# Side-chain swaps in a nanobody against Mucilaginibacter DNA primase

Target, DNA primase from Mucilaginibacter (possibly a single domain): MSSINTNVSSVQINADLVKIVSGYVLLQESRNVLKGNCPFHQDNAASFMVAPAKNIFKCFGCGKEGGPVEFMVLIKNRNITKIQ

Starting nanobody, numbered sequentially like the target: QVQLQESGGGLVQAGGSLRLSCAASGNIFIILNYGWYRQAPGKERELVAGIGSLGGQYYADSVKGRFTISRDNAKNTVYLQMNSLKPEDTAVYYCAVLAFLTGRGGLVRMYWGQGTQVTVSS

The predicted pose of the binder on its target:
């Protein structure tokens, strides 16, 4: 349990979500948020959003949301390595 | 302030090649994503290729296998190698960067170039 979470947990507490997400999602500016195609479901509607000021993401297609920890857990559990 | 300078566009015959470059300058702390977009007359701007902060590459289906995106982080420059060009590739090509600026309190912004014309004759 603890060894699996060490790399993810130790990174996430003060991590900048935008910097992390930009490795997996091509983000575009839209008003006060950044948007792109969700890496967690098949998305062609740019339903994945990052609010940089709040350090959170939310996908309005699949409903997944959270901060840096939750994002990296989803990435790792789904073995996502390609950019969307 | 960020300035994007595109270059490498021009007139080329079908089957030919062009290499676009986009150099970003200004008070940039870090560039996260680069993108190349294009807009043909009467059409919406479309994402052609992108490259993320970990080097992952995205291509629109219409250009896969023909276009290659790359970035040089030391020069804050993105490239688009365009091979096997078709008349359908004729458009104004724009580079875009998603970046943090020095002294902006962590605010991330997207910046766009002026565009460079690519014309592919049959």
């Amino acid at each position: 349990m603890s060894s699996i979470n060490t790399n993810v947990s130790s990174v996430q507490i003060n991590a900048d979500l935008v910097k992390i997400v930009s490795g997996y999602v091509l983000l575009q500016e839209s008003r006060n948020v950044l948007k792109g195609n969700c890496p967690f479901h098949q998305d062609n509607a740019a339903s994945f959003m990052v609010a940089p000021a709040k350090n959170i993401f939310k996908c309005f297609g699949c409903g997944k949301e959270g901060g840096p920890v939750e994002f990296m857990v989803l990435i790792k559990n789904r073995n996502i390595t390609k950019i969307q | 302030q960020v300035q994007l300078q595109e270059s490498g566009g021009g007139l080329v015959q079908a089957g030919g090649s062009l290499r676009l470059s986009c150099a970003a300058s200004g008070n940039i702390f870090i560039i996260l994503n680069y993108g190349w977009y294009r807009q043909a007359p009467g059409k919406e701007r479309e994402l052609v290729a992108g490259i993320g902060s970990l080097g992952g590459q995205y291509y629109a289906d219409s250009v896969k296998g023909r276009f290659t995106i790359s970035r040089d982080n030391a020069k804050n420059t993105v490239y688009l190698q365009m091979n096997s060009l078709k008349p359908e590739d004729t458009a104004v090509y724009y580079c875009a960067v998603l970046a943090f600026l020095t002294g902006r309190g962590g605010l991330v912004r997207m910046y766009w170039g002026q565009g460079t014309q690519v014309t592919v004759s049959s």

All structures and binding outcomes here are computed predictions, not assay results.

## CDR1 and CDR2 at the target helix

The first variant is S53L, in CDR2. Binder S53 lies against target S22 and hydrogen-bonds to it and to the G23 backbone. With the starting design as the baseline (the best design so far), the swap lowers predicted affinity and is dropped. No reliable pose emerges; leucine may be too bulky for this close, polar contact.

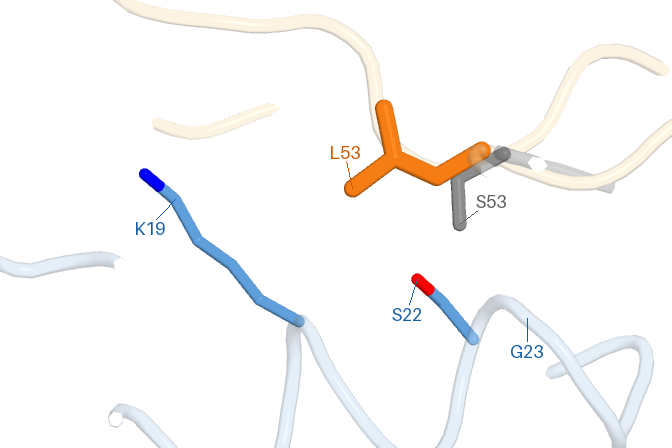
S53L near target K19, S22 and G23, with the old side chain gray, the new one orange and target residues blue. These views use one predicted model apiece and draw its polar contacts as dashes; the discussion ignores those that don't recur across predictions.

In L32Q/G56D/R109S, the outgoing L32 (CDR1) rests on target K19 and S22, G56 (CDR2) grazes I83, and R109 (CDR3) forms a salt bridge with E29. The variant's predicted effect is to reduce binding, so the baseline stays. Its placement is uncertain. Losing the charge pair could contribute, but the swaps cannot be separated.

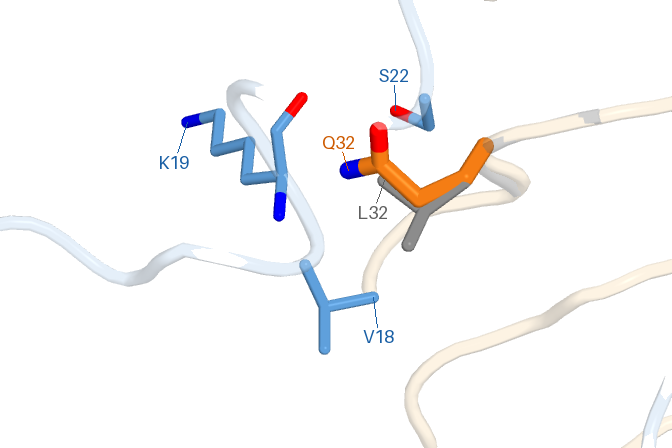
L32Q near target V18, K19 and S22, with the variant laid onto the earlier design's pose.

S53T returns to the serine that hydrogen-bonds to target S22 and G23. With this swap, the binder is expected to bind worse, and S53 stays. The pose is again unresolved. Threonine retains a hydroxyl, so its extra methyl group may be the obstacle.

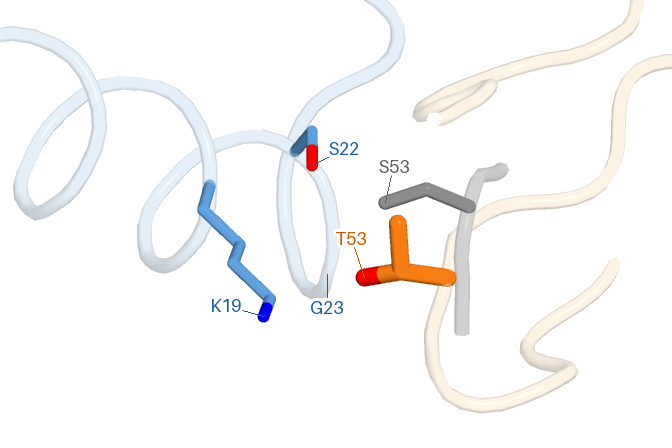
S53T beside target K19, S22 and G23.

I30E replaces a CDR1 isoleucine that only brushes target K19. Once it is made, the modelled interaction is greatly strengthened, and this becomes the baseline. E30 lies against K19 and forms a salt bridge, probably giving the lysine a charged partner that isoleucine could not supply.

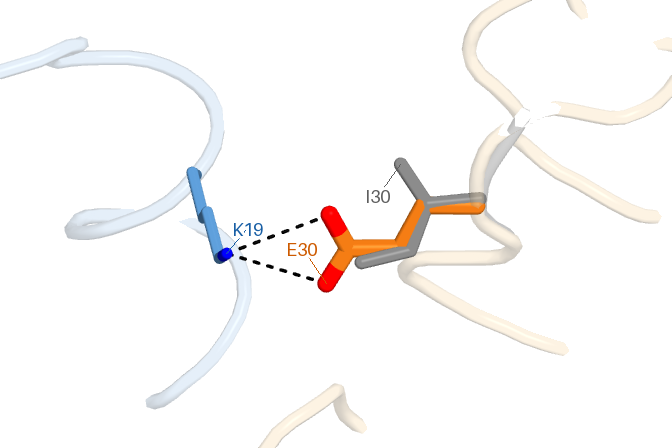
I30E beside target K19.

## The helix and the segment that follows it

E30W/G56W/M110R alters the glutamate paired with target K19, the glycine near I83, and a CDR3 methionine that touches Q28 and hydrogen-bonds through its backbone to E29. The model says this weakens the interface severely, and it is discarded. No dependable pose is found. Removing the K19 salt bridge is a plausible cause, though the other swaps may share the blame.

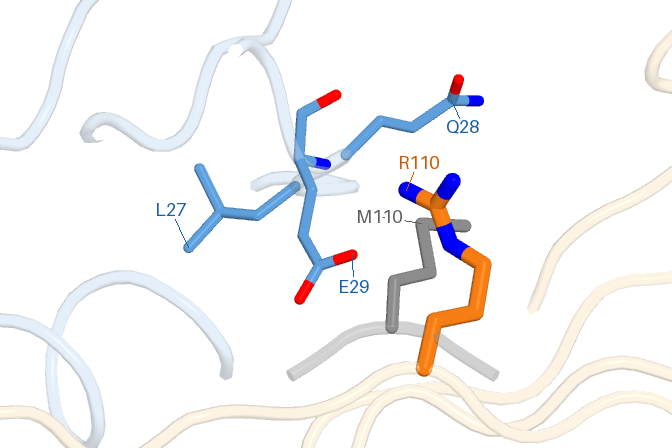
M110R near target L27, Q28 and E29.

G52T adds a side chain in CDR2, where glycine makes only glancing contact with target S22, L26 and I83. It raises predicted affinity and joins the baseline. T52 hydrogen-bonds to the G23 backbone and fits against G23, V25 and L26. Binder L47 now reaches L26, while S53 loses some contact with S22. Threonine seems to fill a gap while satisfying a backbone polar group.

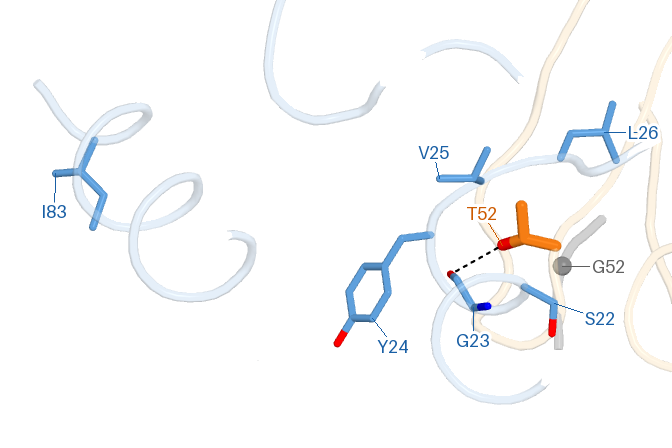
G52T among target S22, G23, Y24, V25, L26 and I83.

M110Q changes the methionine now lying along target Q28 and E29, its backbone bonded to E29. The predicted effect on binding is essentially nil, and M110 stays. Q110 keeps those contacts and adds a hydrogen bond to the E29 backbone, but the binder's R109 salt bridge disappears, perhaps cancelling the gain.

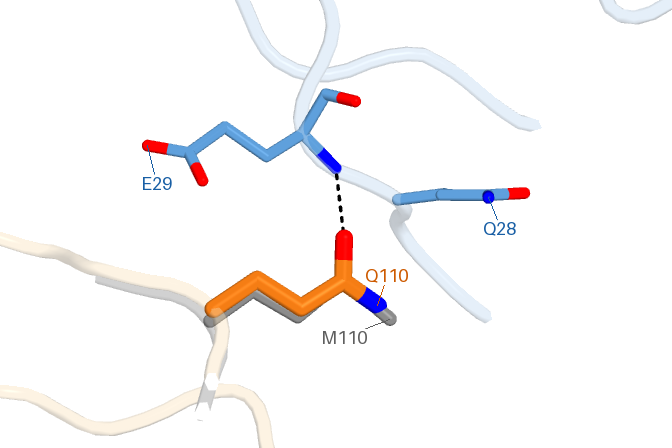
M110Q beside target Q28 and E29.

## CDR3 and CDR2 at the hydrophobic surface

L98V shortens a CDR3 leucine that sits against target L27 and L34. The resulting binder is expected to bind worse and is set aside. V98 hardly reaches L27 and misses L34. Although binder S53 regains a hydrogen bond to S22 and F100 meets K19, valine appears too short to cover this hydrophobic patch.

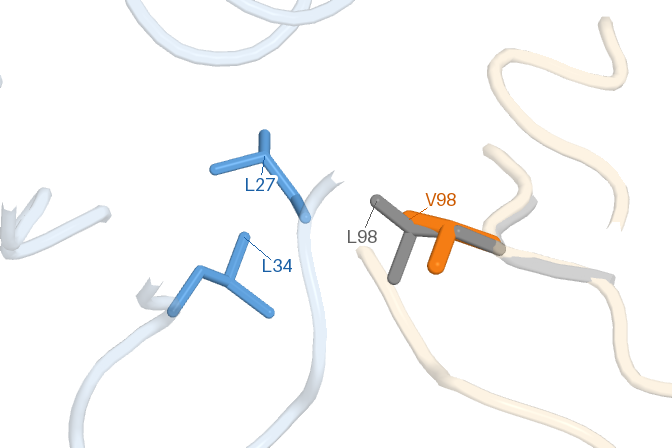
L98V beside target L27 and L34.

G56I/L107M/V108P changes G56 and the CDR3 residue L107, neither in steady contact with the target, along with V108, which touches target V18 and P52. The modelled interaction is strengthened, and all three swaps enter the baseline. I56 meets target Y24, M107 lies across N32, V33 and L34, and P108 contacts V18 and L34. Binder T52 gains Y24 and F100 gains K19, while L32 loses K19 and L98 loses L34. Broader nonpolar coverage probably helps, but no single swap can be credited.

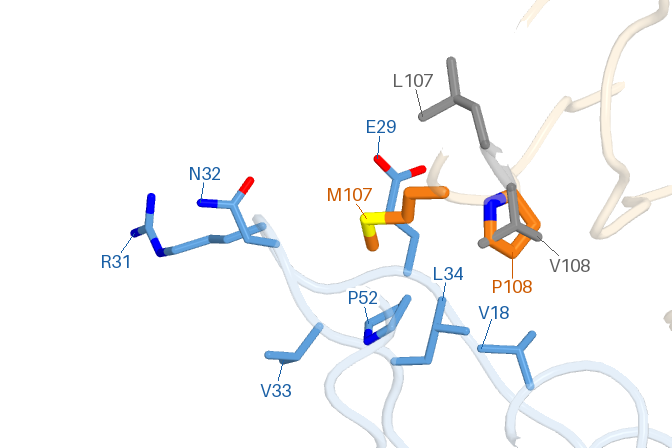
V108P and L107M near target V18, E29, R31, N32, V33, L34 and P52.

N33S trims a CDR1 asparagine that leans on target L26. The model says the interface holds up about as well, so N33 remains. S33 only skims L26 and L27, and binder T52 loses Y24, suggesting that these contacts contribute little.

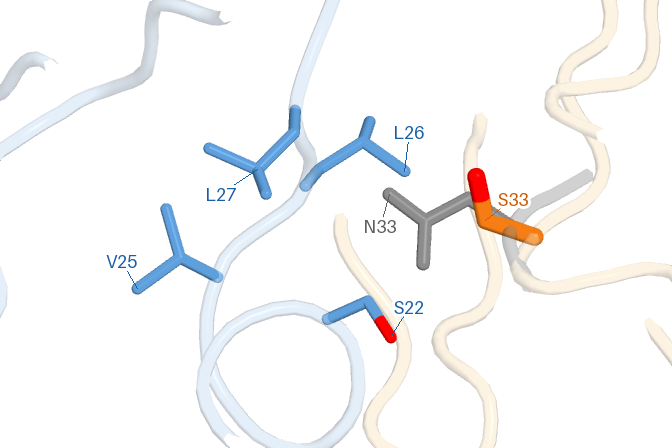
N33S near target S22, V25, L26 and L27.

G50F puts a ring on a CDR2 glycine that lightly touches target L26. Relative to the baseline, it sharply lowers predicted affinity and is rejected. F50 contacts L26, and binder N33 gains a hydrogen bond to the S22 backbone. However, binder Y58 loses both L26 and its hydrogen bond to the Y24 backbone, so the ring seems to displace a better-placed neighbor.

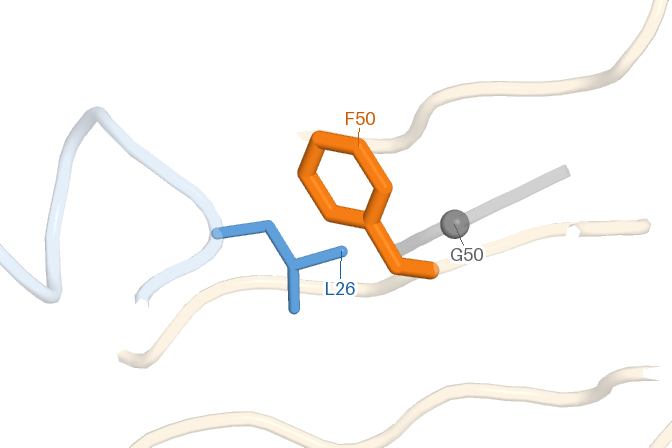
G50F beside target L26.

## Around target K19, L27 and E29

F100D replaces the CDR3 phenylalanine resting on target K19. It does essentially nothing to predicted binding and is not kept. D100 holds that contact and forms a salt bridge with K19, and binder L98 regains L34. Because binder E30 already pairs with this lysine, another acid may add little.

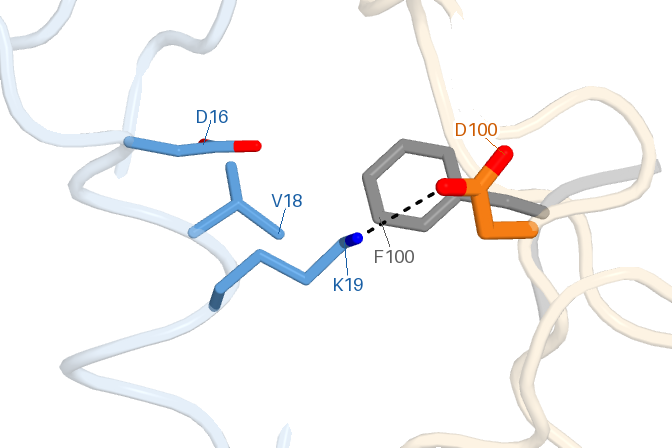
F100D near target D16, V18 and K19.

L32H/S53G/R109N changes the leucine against target S22, the serine bonded to the S22 and G23 backbone, and the arginine paired with E29. This binder is expected to bind far worse, leaving the baseline unchanged. H32 touches K19 and hydrogen-bonds to S22, and binder L54 gains a backbone bond to G23. But G53 keeps only its backbone bond to S22, N109 scarcely reaches E29, and F100 leaves K19. The lost polar contacts may outweigh the new ones.

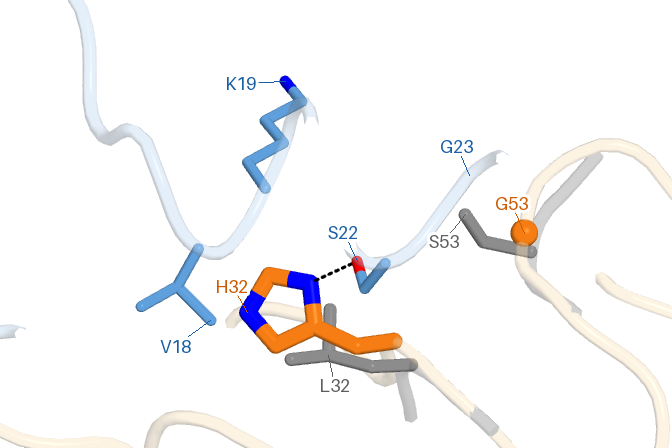
L32H and S53G near target V18, K19, S22 and G23.

L32W/Y58F/R109H swaps the same leucine and arginine, plus the CDR2 tyrosine that covers target L26 and hydrogen-bonds to the Y24 backbone. The computed interaction is badly undermined, and the variant is dropped. W32 spreads over V18, K19 and S22, while binder F100 loses K19. F58 retains L26 without the hydrogen bond, and H109 offers E29 a hydrogen bond instead of a salt bridge. Any of these changes could be responsible.

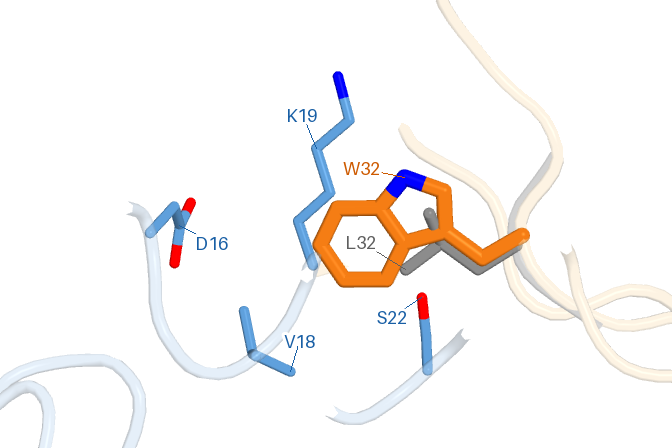
L32W near target D16, V18, K19 and S22.

L98F enlarges the leucine that now contacts target L27. The model says the interface is about as strong as before, and L98 is retained. F98 reaches L27, Q28 and L34. Together with the valine result, this suggests that the position needs roughly leucine's reach but gains nothing from more.

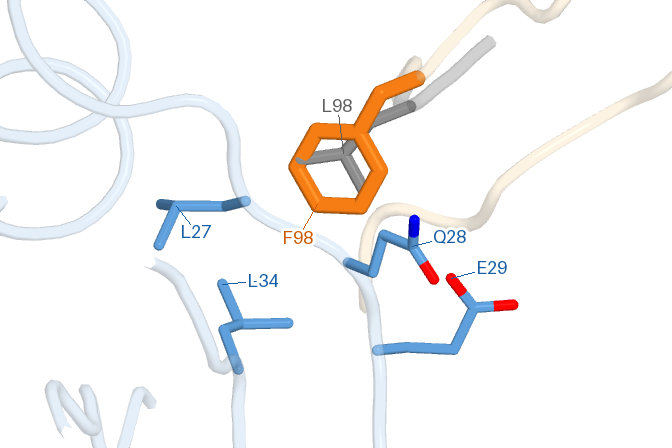
L98F near target L27, Q28, E29 and L34.

F100Y adds a hydroxyl to the ring lying on target K19. Predicted affinity stays near the baseline, which keeps F100. Y100 preserves the contact and hydrogen-bonds to target D16, a bond that may merely replace one with water.

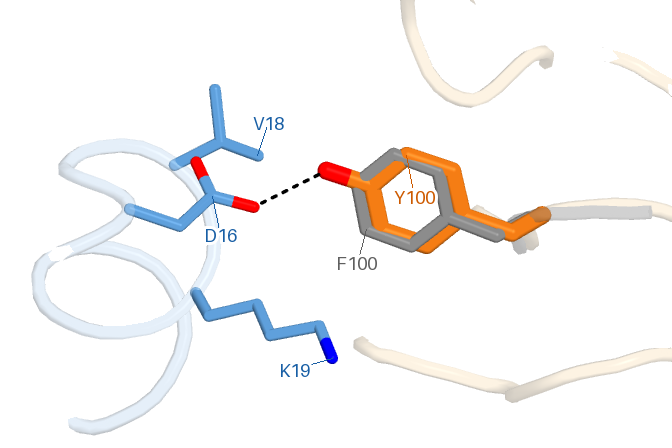
F100Y near target D16, V18 and K19.

R109Y on its own replaces the arginine that lies against target E29 and forms a salt bridge with it. Predicted binding is greatly reduced, so R109 stays. The pose shifts, Y109 finds no stable contact, and the binder's framework Y37 loses its hydrogen bond to Q28. The charge pair likely helps orient the binder, consistent with the setbacks in the other variants lacking R109.

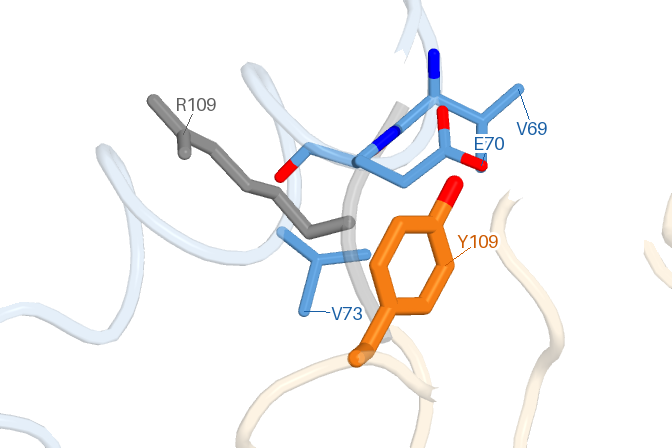
R109Y with target V69, E70 and V73, the old binder laid onto the new pose.

## The contacts at target Y24 and L34

I56P replaces the isoleucine set against target Y24. The binder is then expected to bind worse, and I56 is kept. P56 only grazes G23. Binder T52, F100 and P108 lose Y24, K19 and L34 respectively, though L98 regains L34. Proline probably lacks the reach to cover Y24 and may also reshape CDR2.

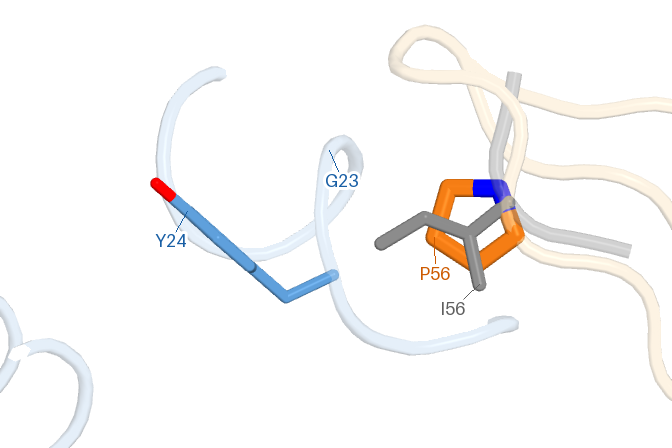
I56P beside target G23 and Y24.

T52G/M107L/P108V restores three starting residues. In the baseline, T52 engages target G23, Y24 and L26, M107 spans N32 to L34, and P108 touches V18 and L34. The modelled interaction is strongly undermined, and the reversal is not adopted. G52 just brushes S22, L107 has no lasting contact, and V108 returns to target V18 and P52. Binder Y58 loses its Y24 hydrogen bond, while L32 and L98 recover K19 and L34. The decline fits the earlier gains at these positions without apportioning them.

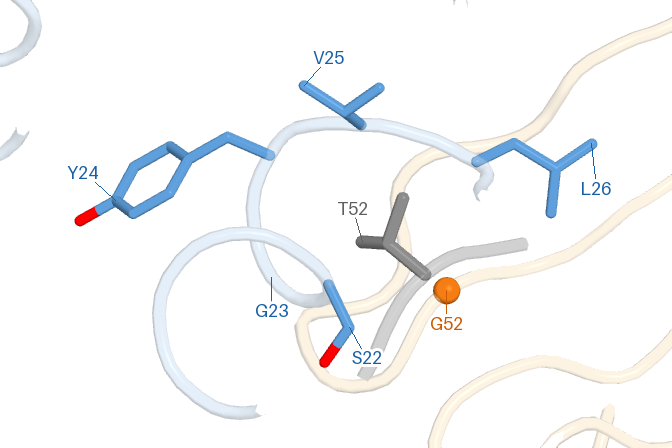
T52G near target S22, G23, Y24, V25 and L26.

## What the target favors

The best design carries I30E/G52T/G56I/L107M/V108P. It has a confidently modelled interface and is predicted to bind far better than the start.

Final sequence: QVQLQESGGGLVQAGGSLRLSCAASGNIFEILNYGWYRQAPGKERELVAGITSLGIQYYADSVKGRFTISRDNAKNTVYLQMNSLKPEDTAVYYCAVLAFLTGRGGMPRMYWGQGTQVTVSS

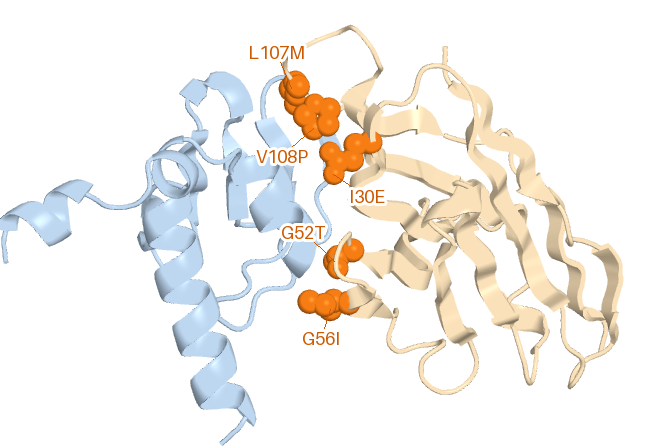
The final complex, with the target pale blue, the binder pale orange and side chains that differ from the start as orange spheres.

The predictions favor complementary charges at two sites: glutamate at binder position 30 for target K19, and arginine at 109 for target E29. Between these, the target backbone from S22 to Y24 suits hydrogen bonding from binder T52, S53 and Y58, while Y37 engages target Q28.

Nonpolar coverage is favored around these polar contacts, with isoleucine at 56 on target Y24 and leucine or phenylalanine at 98 on L27. M107 and P108, tested only in combination, cover the surface around target V18 and L34. Positions 33, 100 and 110 tolerate the swaps tried, and extra polar bonds at the latter two bring no predicted gain.

The predictions argue against a large ring at 50, anything bulkier than serine at 53, proline at 56, shortening the side chain at 98, and giving up the arginine at 109.